# An antibody Fv against KhpA

KhpA is a bacterial RNA-binding protein. The site examined here combined a helical face with neighbouring strands and loops. None of these binders was made or assayed; structures and outcomes alike were computed.

Target sequence: MVDYKEFLEYIIKGIVNNPDKVEIEKTVDEMGVLLTVKAHPSDVGLIIGKKGSVAQAIRALTRIVGLKNKARVNIKIEQPNQ

Starting Fv: VH: QVQLQESGPGLVKPSETLSLTCTVSGFSIGYYYWHWVRQAPGKGLEWLGVIISLGAPSYNTPFTSRLTISVDTSKNQFSLKLSSVTAADTAVYYCAREYIATFDHWGQGTLVTVSS VL: EIVLTQSPDFQSVTPKEKVTITCRASQSVSKFLHWYQQKPDQSPKLLIKHASTLQSGIPSRFSGSGSGTDFTLTINSLEAEDAATYYCQQSDSFPVTFGQGTKLEIK

Computed backbone of the complex, before any changes:
């Protein structure tokens, strides 16, 4: 069974220019499992994509893998202005 | 203002396939979790399964070989097919929306009787 | 699969009394335990979400508490309209499971 955190990490590292700066934090909130993606500020735009198209695809795929693992999985992409 | 309505035949013969459709109005089906739950007369609630709009269902273990849940986003509907039914499948069938891990909206329910 | 066991199965209660219903999970569900009310010939209605958060539109006489495996639904000062069957439900993991139900009657 594919681990959804590892799945997401693999995809994000394949998209960004700074894979060594990718961190994924797993927490739990009201909606279930939350995966928070932290990446180099210059890569956030690649992860989000035009009109959020890349982020939307990543969320959809990760939710499918999450459901196969009996979990409600949601994704937050951390913004760089912190 | 989300409304859910179950529809389908109220009588199904043993060994045949029970088929129901849930029509969603007031909201787009979108990426939410959409569930089927049933209740045999005088009994408790039994979860059947869930689907997301991208077509990934998950079924309760006793039903994995007989149950198919599907979604038609163009009609804003999701559906249930339960094959090889017996009298034990007689129940009120509900569709439900999951919002923040809870079932906040339910259809009114439809009784399906399995009888010769 | 996570089994939810409610207690009591049935209770006959005088109006204005305090009612307590319990739900025990076979393993921890954290705060992912929710309560529903079902009146005869009606669909279930969400009362309490995430153990203790009152759903919008639900009277404040309803409250919930607990975490992990032991949860309680409390109705302070029962009203006649509260006669119904109450179910707990966990959303910690699939499959979704419900308690067997607690039927409240007014007498």
């Amino acid at each position: 069974m594919v681990d959804y955190k590892e799945f997401l990490e693999y995809i994000i590292k394949g998209i960004v220019n700074n894979p060594d700066k990718v961190e994924i934090e797993k927490t739990v909130d009201e909606m279930g499992v939350l995966l928070t993606v932290k990446a180099h500020p210059s890569d956030v735009g690649l992860i989000i994509g035009k009109k959020g198209s890349v982020a939307q695809a990543i969320r959809a795929l990760t939710r499918i893998v999450g459901l196969k693992n009996k979990a409600r999985v949601n994704i937050k992409i951390e913004q760089p202005n912190q | 203002q989300v409304q859910l309505q179950e529809s389908g035949p109220g009588l199904v013969k043993p060994s045949e396939t029970l088929s129901l459709t849930c029509t969603v109005s007031g909201f787009s089906i979108g990426y939410y979790y959409w569930h089927w739950v049933r209740q045999a007369p005088g009994k408790g609630l039994e979860w059947l399964g869930v689907i997301i709009s991208l077509g990934a269902p998950s079924y309760n273990t006793p039903f994995t070989s007989r149950l198919t849940i599907s979604v038609d986003t163009s009609k804003n509907q999701f559906s249930l097919k339960l094959s090889s039914v017996t009298a034990a499948d007689t129940a009120v069938y509900y569709c439900a929306r999951e919002y923040i891990a809870t079932f906040d909206h339910w259809g009114q329910g439809t009784l399906v009787t399995v009888s010769s | 699969e996570i089994v939810l066991t409610q207690s009591p199965d049935f209770q006959s209660v005088t109006p204005k009394e305090k009612v307590t219903i319990t739900c025990r999970a076979s393993q921890s569900v954290s705060k992912f335990l929710h309560w529903y009310q079902q009146k005869p010939d009606q669909s279930p209605k969400l009362l309490i979400k995430h153990a203790s958060t009152l759903q919008s539109g639900i009277p404040s006489r309803f409250s919930g508490s607990g975490s992990g495996t032991d949860f309680t639904l409390t109705i302070n000062s029962l009203e006649a309209e509260d006669a119904a069957t109450y179910y707990c439900q966990q959303s910690d993991s699939f499959p979704v499971t419900f308690g067997q139900g607690t039927k409240l009657e007014i007498k």

The target's helix presented Ala60, Arg63, Ile64 and Leu67, while Val28 to Gly32 and Lys70 to Val73 lay in strands and loops. Numbering runs sequentially along each chain, and only binder residues carry VH or VL labels. Each mutant derived from the incumbent, the best design at that point.

## 1. VH Tyr31 and VH Ser53

The mutant carried glycine in place of VH Tyr31, whose backbone hydrogen-bonded to Arg63, and glutamate in place of VH Ser53, which lacked a steady partner. A large predicted enhancement of binding followed, and both replacements were kept. Glycine only grazed Arg63, and VH Tyr33 stopped packing there, but glutamate formed a salt bridge with the arginine. Charge pairing plausibly helped, although neither replacement was examined alone.

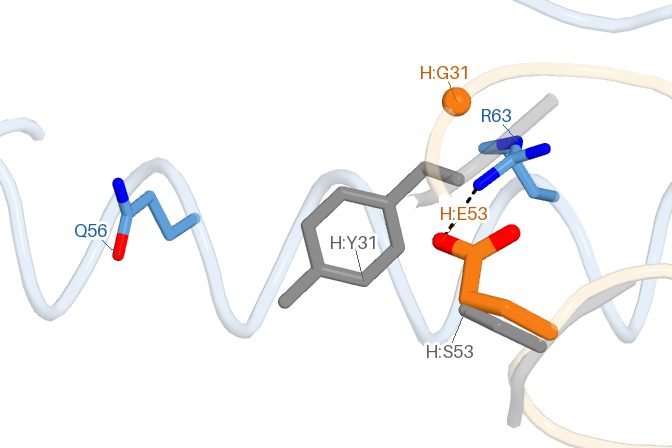
Glycine at VH 31 and glutamate at VH 53 near Gln56 and Arg63, with old side chains gray, new ones orange and target residues blue. Each close-up shows one of several predicted models, with close polar atoms joined by dashes; the text goes by what most predictions agree on, which may be fewer bonds.

## 2. VH Glu98 and VL Val96

Arginine stood in place of VH Glu98, the salt-bridge partner of Arg72, and tyrosine in place of VL Val96, which brushed that residue. Predicted binding fell far below the incumbent's, and no reliable pose emerged. Charge reversal probably repelled Arg72, while tyrosine may have crowded it.

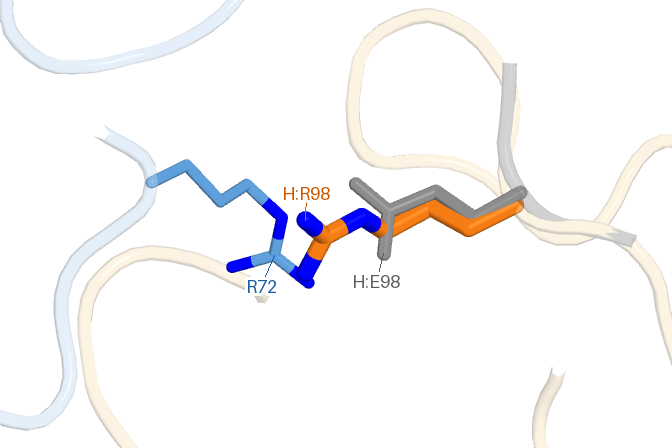
Arginine at VH 98 beside Arg72, overlaid on the incumbent's pose.

## 3. VH Ile52 and VH Ala56

CDR-H2 received leucine in place of VH Ile52, which lay against Arg63 and Leu67, and lysine in place of VH Ala56, which touched Ile64. Computed affinity declined sharply. The binding geometry was uncertain, but altered branching or a long, charged side chain could have fitted this largely nonpolar face poorly.

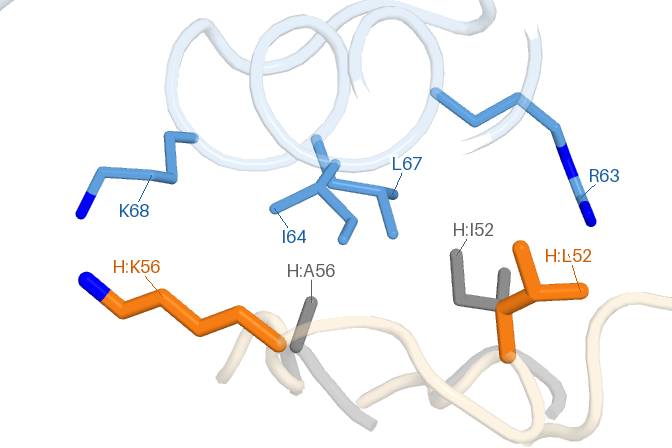
Leucine at VH 52 and lysine at VH 56 near Arg63, Ile64, Leu67 and Lys68, overlaid on the incumbent's pose.

## 4. VH Tyr33 and VL Phe94

Glutamine was put in place of VH Tyr33, which contacted Leu67 and Arg72, and tryptophan in place of VL Phe94. That phenylalanine nestled among Leu67, Lys70, Ala71 and Arg72, sharing a backbone hydrogen bond with Lys70. Against the incumbent, the mutant lost heavily on predicted affinity and could not be placed reliably. Removing one ring or enlarging the other may have spoiled the fit.

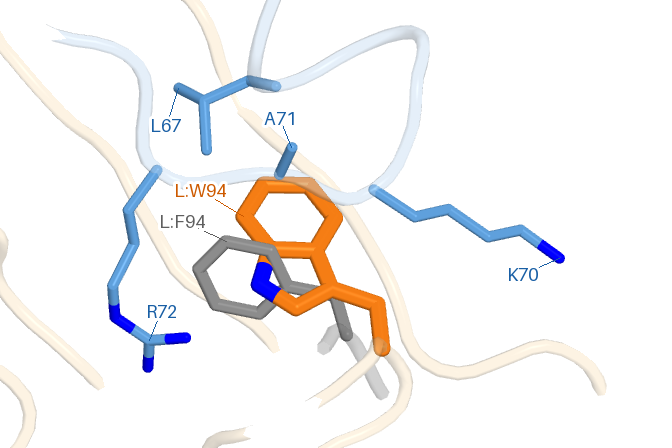
Tryptophan at VL 94 among Leu67, Lys70, Ala71 and Arg72, overlaid on the incumbent's pose.

## 5. VL Ser91 and VL Phe94

CDR-L3 took aspartate in place of VL Ser91, whose backbone hydrogen-bonded to Arg72, and methionine in place of VL Phe94, which touched Leu67 and Lys70 to Arg72. Here the replacements greatly lowered modelled binding, leaving no trustworthy pose. Methionine lacked the flat ring, and aspartate, though complementary to Arg72 in charge, may have been costly to bury.

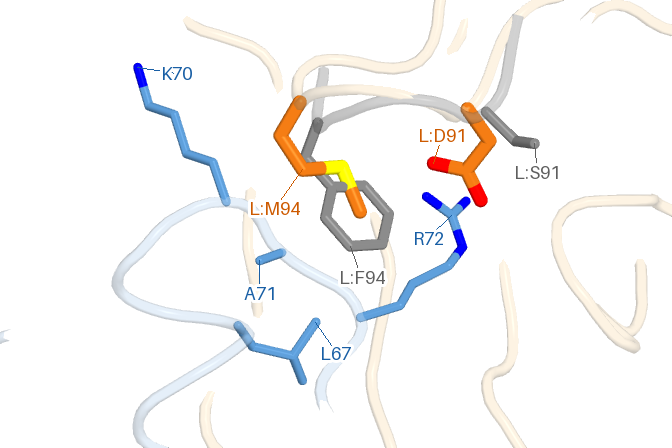
Aspartate at VL 91 and methionine at VL 94 near Leu67, Lys70 and Arg72, overlaid on the incumbent's pose.

## 6. VH Tyr33, VH Glu98 and VL Phe94

Three partners of Arg72 changed: phenylalanine in place of VH Tyr33, valine in place of VH Glu98 and leucine in place of VL Phe94. The mutant was predicted to bind far less tightly, with its position unresolved. Valine could not supply the salt bridge, although the missing hydroxyl or ring might also have mattered.

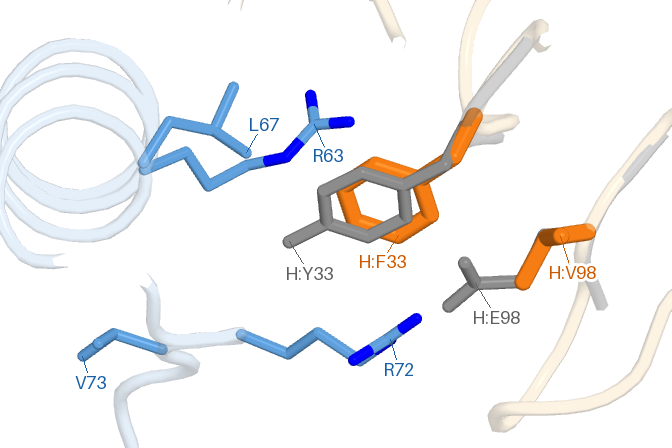
Phenylalanine at VH 33 and valine at VH 98 near Arg63, Leu67 and Arg72, overlaid on the incumbent's pose.

## 7. VH Gly31 and VL Phe32

Tyrosine returned in place of VH Gly31, which grazed Arg63, alongside isoleucine in place of VL Phe32, which covered Val28, Glu30 and Gly32. Severe impairment of predicted binding followed. Tyrosine likewise only grazed Arg63, isoleucine retained just Glu30, and VL His50 lost its hydrogen bond to the Glu30 backbone. Reduced coverage of this segment seemed the likelier cause.

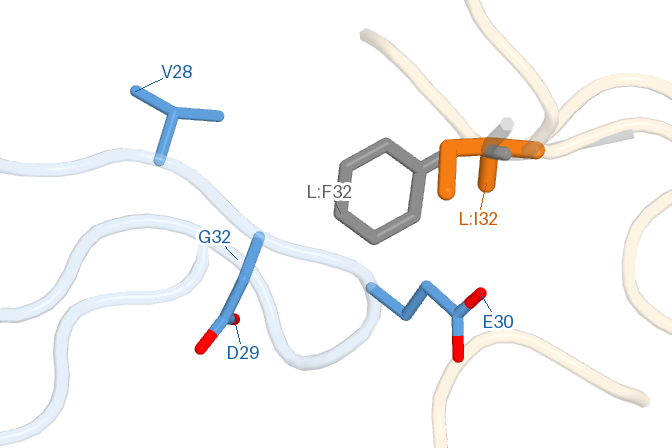
Isoleucine at VL 32 with Val28, Asp29, Glu30 and Gly32.

## 8. VH Ile52 and VL Ser91

The mutant had valine in place of VH Ile52, a neighbour of Arg63 and Leu67, and tryptophan in place of VL Ser91, a backbone partner of Arg72. The computed result was a large loss of binding relative to the incumbent. No dependable structure emerged, but valine may have left a gap, or tryptophan obstructed Arg72.

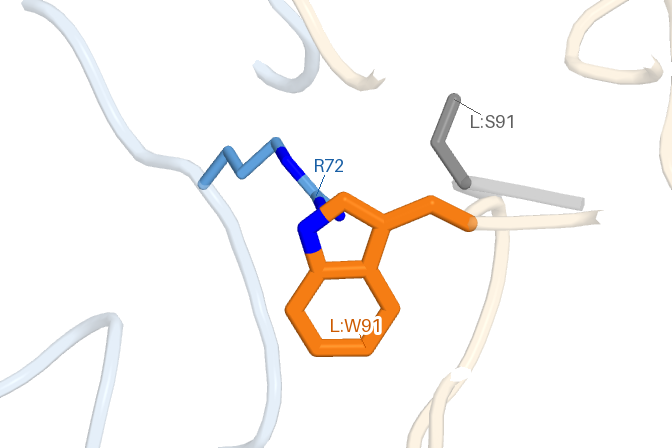
Tryptophan at VL 91 beside Arg72, overlaid on the incumbent's pose.

## 9. VH Ala56 and VL His50

Tyrosine stood in place of VH Ala56, against Ile64, and lysine in place of VL His50, which leaned on Glu30 and hydrogen-bonded to its backbone. Predicted affinity dropped steeply. Tyrosine still touched Ile64, lysine exchanged the hydrogen bond for a salt bridge with Glu30, and VL Phe32 traded Gly32 for Asp29. The new charge pair perhaps failed to offset a disturbed fit.

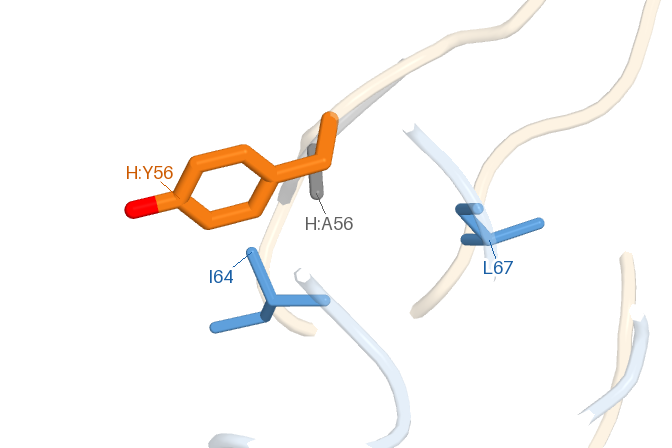
Tyrosine at VH 56 with Ile64 and Leu67.

## 10. VH Gly31 and VH Pro57

Leucine was put in place of VH Gly31, at the fringe of Arg63, and threonine in place of VH Pro57, which made no lasting contact. The mutant won on predicted affinity and became the incumbent. Leucine merely brushed Arg63, and threonine Leu67, while VH Ser58 took over Leu67 packing from VH Tyr33. Removing proline may have let CDR-H2 settle differently, though the two contributions were not separated.

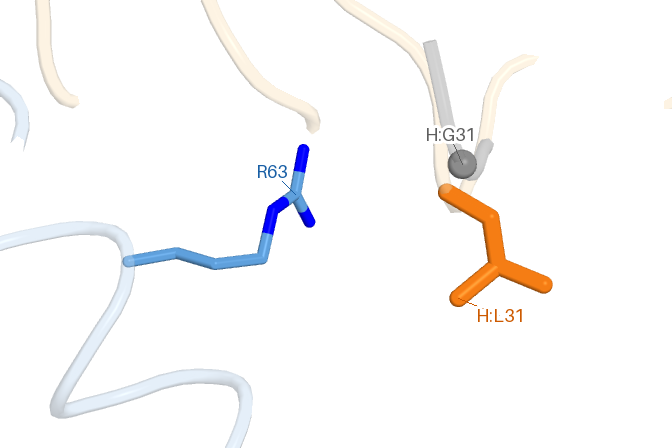
Leucine at VH 31 with Arg63.

## 11. VH Glu53, VH Ala56 and VH Ile100

The replacements were arginine in place of VH Glu53, paired with Arg63; tyrosine in place of VH Ala56, against Ile64; and valine in place of VH Ile100, against Glu30 and Met31. Together they lowered modelled binding. Tyrosine and valine preserved those contacts, and VH Tyr33 reached Arg63. However, Arg63 lost its salt bridge and a hydrogen bond to the VH Tyr32 backbone, VH Ile52 left Ile64, and VH Leu54 left Ala60. Charge reversal or added bulk probably loosened the hold on the helix.

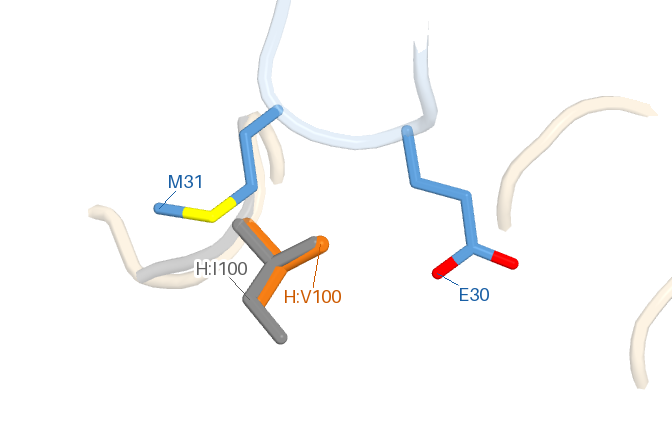
Valine at VH 100 with Glu30 and Met31.

## 12. VH Ile100 and VL Phe32

This mutant carried tyrosine in place of VH Ile100, which rested on Glu30 and Met31, and asparagine in place of VL Phe32, which spanned Val28, Glu30 and Gly32. It was expected to bind much less tightly. Tyrosine kept both partners, but asparagine only skimmed Asp29 and Glu30, and the VH Tyr32 bond to Arg63 disappeared. A small amide seemed a poor substitute for the broad ring.

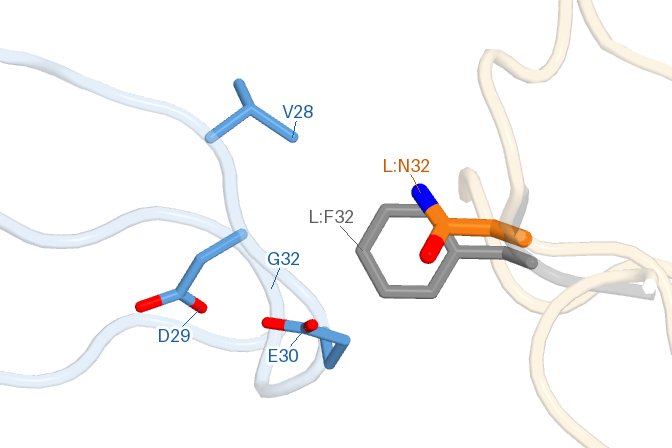
Asparagine at VL 32 with Val28, Asp29, Glu30 and Gly32.

## 13. VH Ile100 and VL Ser30

The binder received alanine in place of VH Ile100, against Glu30 and Met31, and leucine in place of VL Ser30, which had no stable contact. Essentially no net change in predicted binding followed, and the incumbent stayed. Alanine scarcely reached Glu30 and Met31, while leucine grazed Val28. Either both replacements mattered little or their effects cancelled.

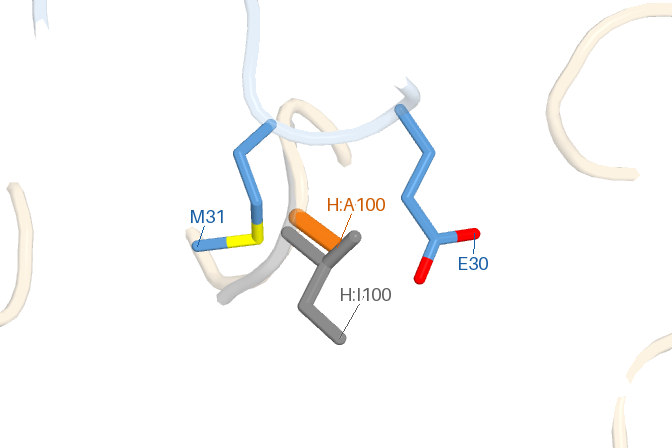
Alanine at VH 100 with Glu30 and Met31.

## 14. VH Leu31, VH Leu54 and VL Ser30

Glycine stood in place of VH Leu31, which brushed Arg63; tyrosine in place of VH Leu54, which lay on Ala60 and Ile64; and leucine in place of the unengaged VL Ser30. Computed binding showed a gain over the incumbent, and all three were retained. Tyrosine covered the same helical residues, while glycine and leucine lightly touched Arg63 and Val28, respectively. A ring may have fitted the helix better, but the contacts alone did not explain the gain.

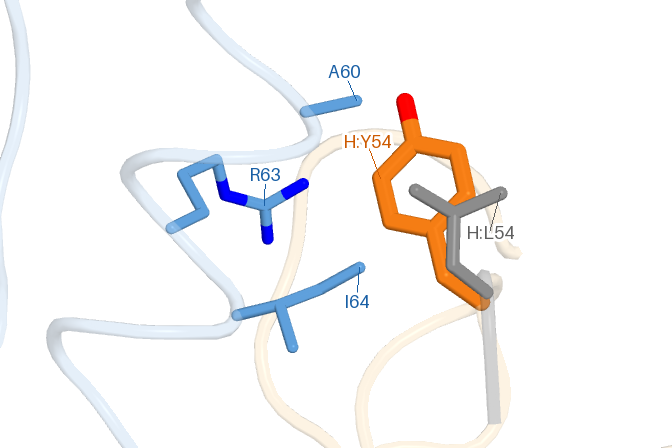
Tyrosine at VH 54 with Ala60, Arg63 and Ile64.

## 15. VH Tyr54 and VL Ser91

Phenylalanine was put in place of VH Tyr54, over Ala60 and Ile64, and threonine in place of VL Ser91, hydrogen-bonded to Arg72. Predicted affinity held roughly steady, and neither was adopted. Both positions kept their contacts, suggesting that the tyrosine hydroxyl was dispensable and threonine's extra methyl tolerable.

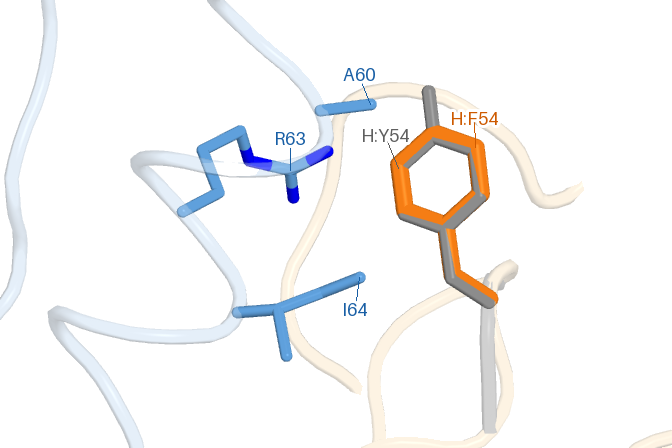
Phenylalanine at VH 54 with Ala60, Arg63 and Ile64.

## What the predictions favored

Mutant 14 was best overall, with predicted binding far above the start's. It differed by VH Gly31, VH Glu53, VH Tyr54, VH Thr57 and VL Leu30.

Final Fv: VH: QVQLQESGPGLVKPSETLSLTCTVSGFSIGGYYWHWVRQAPGKGLEWLGVIIEYGATSYNTPFTSRLTISVDTSKNQFSLKLSSVTAADTAVYYCAREYIATFDHWGQGTLVTVSS VL: EIVLTQSPDFQSVTPKEKVTITCRASQSVLKFLHWYQQKPDQSPKLLIKHASTLQSGIPSRFSGSGSGTDFTLTINSLEAEDAATYYCQQSDSFPVTFGQGTKLEIK

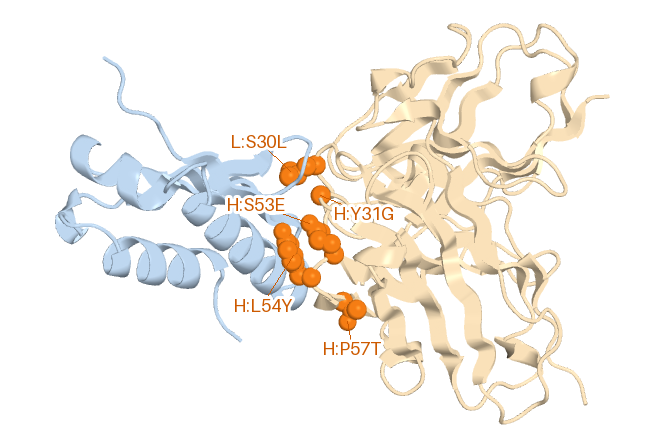
The final complex, with the target pale blue, the binder pale orange and side chains differing from the start as orange spheres.

Because replacements always came in groups, individual preferences remained inferences. The predictions favored an acid for each arginine of the site: VH Glu53 for Arg63 and VH Glu98 for Arg72. Along the helix they favored isoleucine at VH 52, a ring at VH 54 and alanine at VH 56. VH Tyr33, VL Phe94 and a small, neutral residue at VL 91 surrounded Arg72, while VL Phe32 and VL His50 held the Glu30 loop. VH 31 and VH 100 seemed more permissive.

The predictions argued against positive charges facing either arginine, bulk at VH 56 or VL 91, and the exchange of either interfacial VL phenylalanine.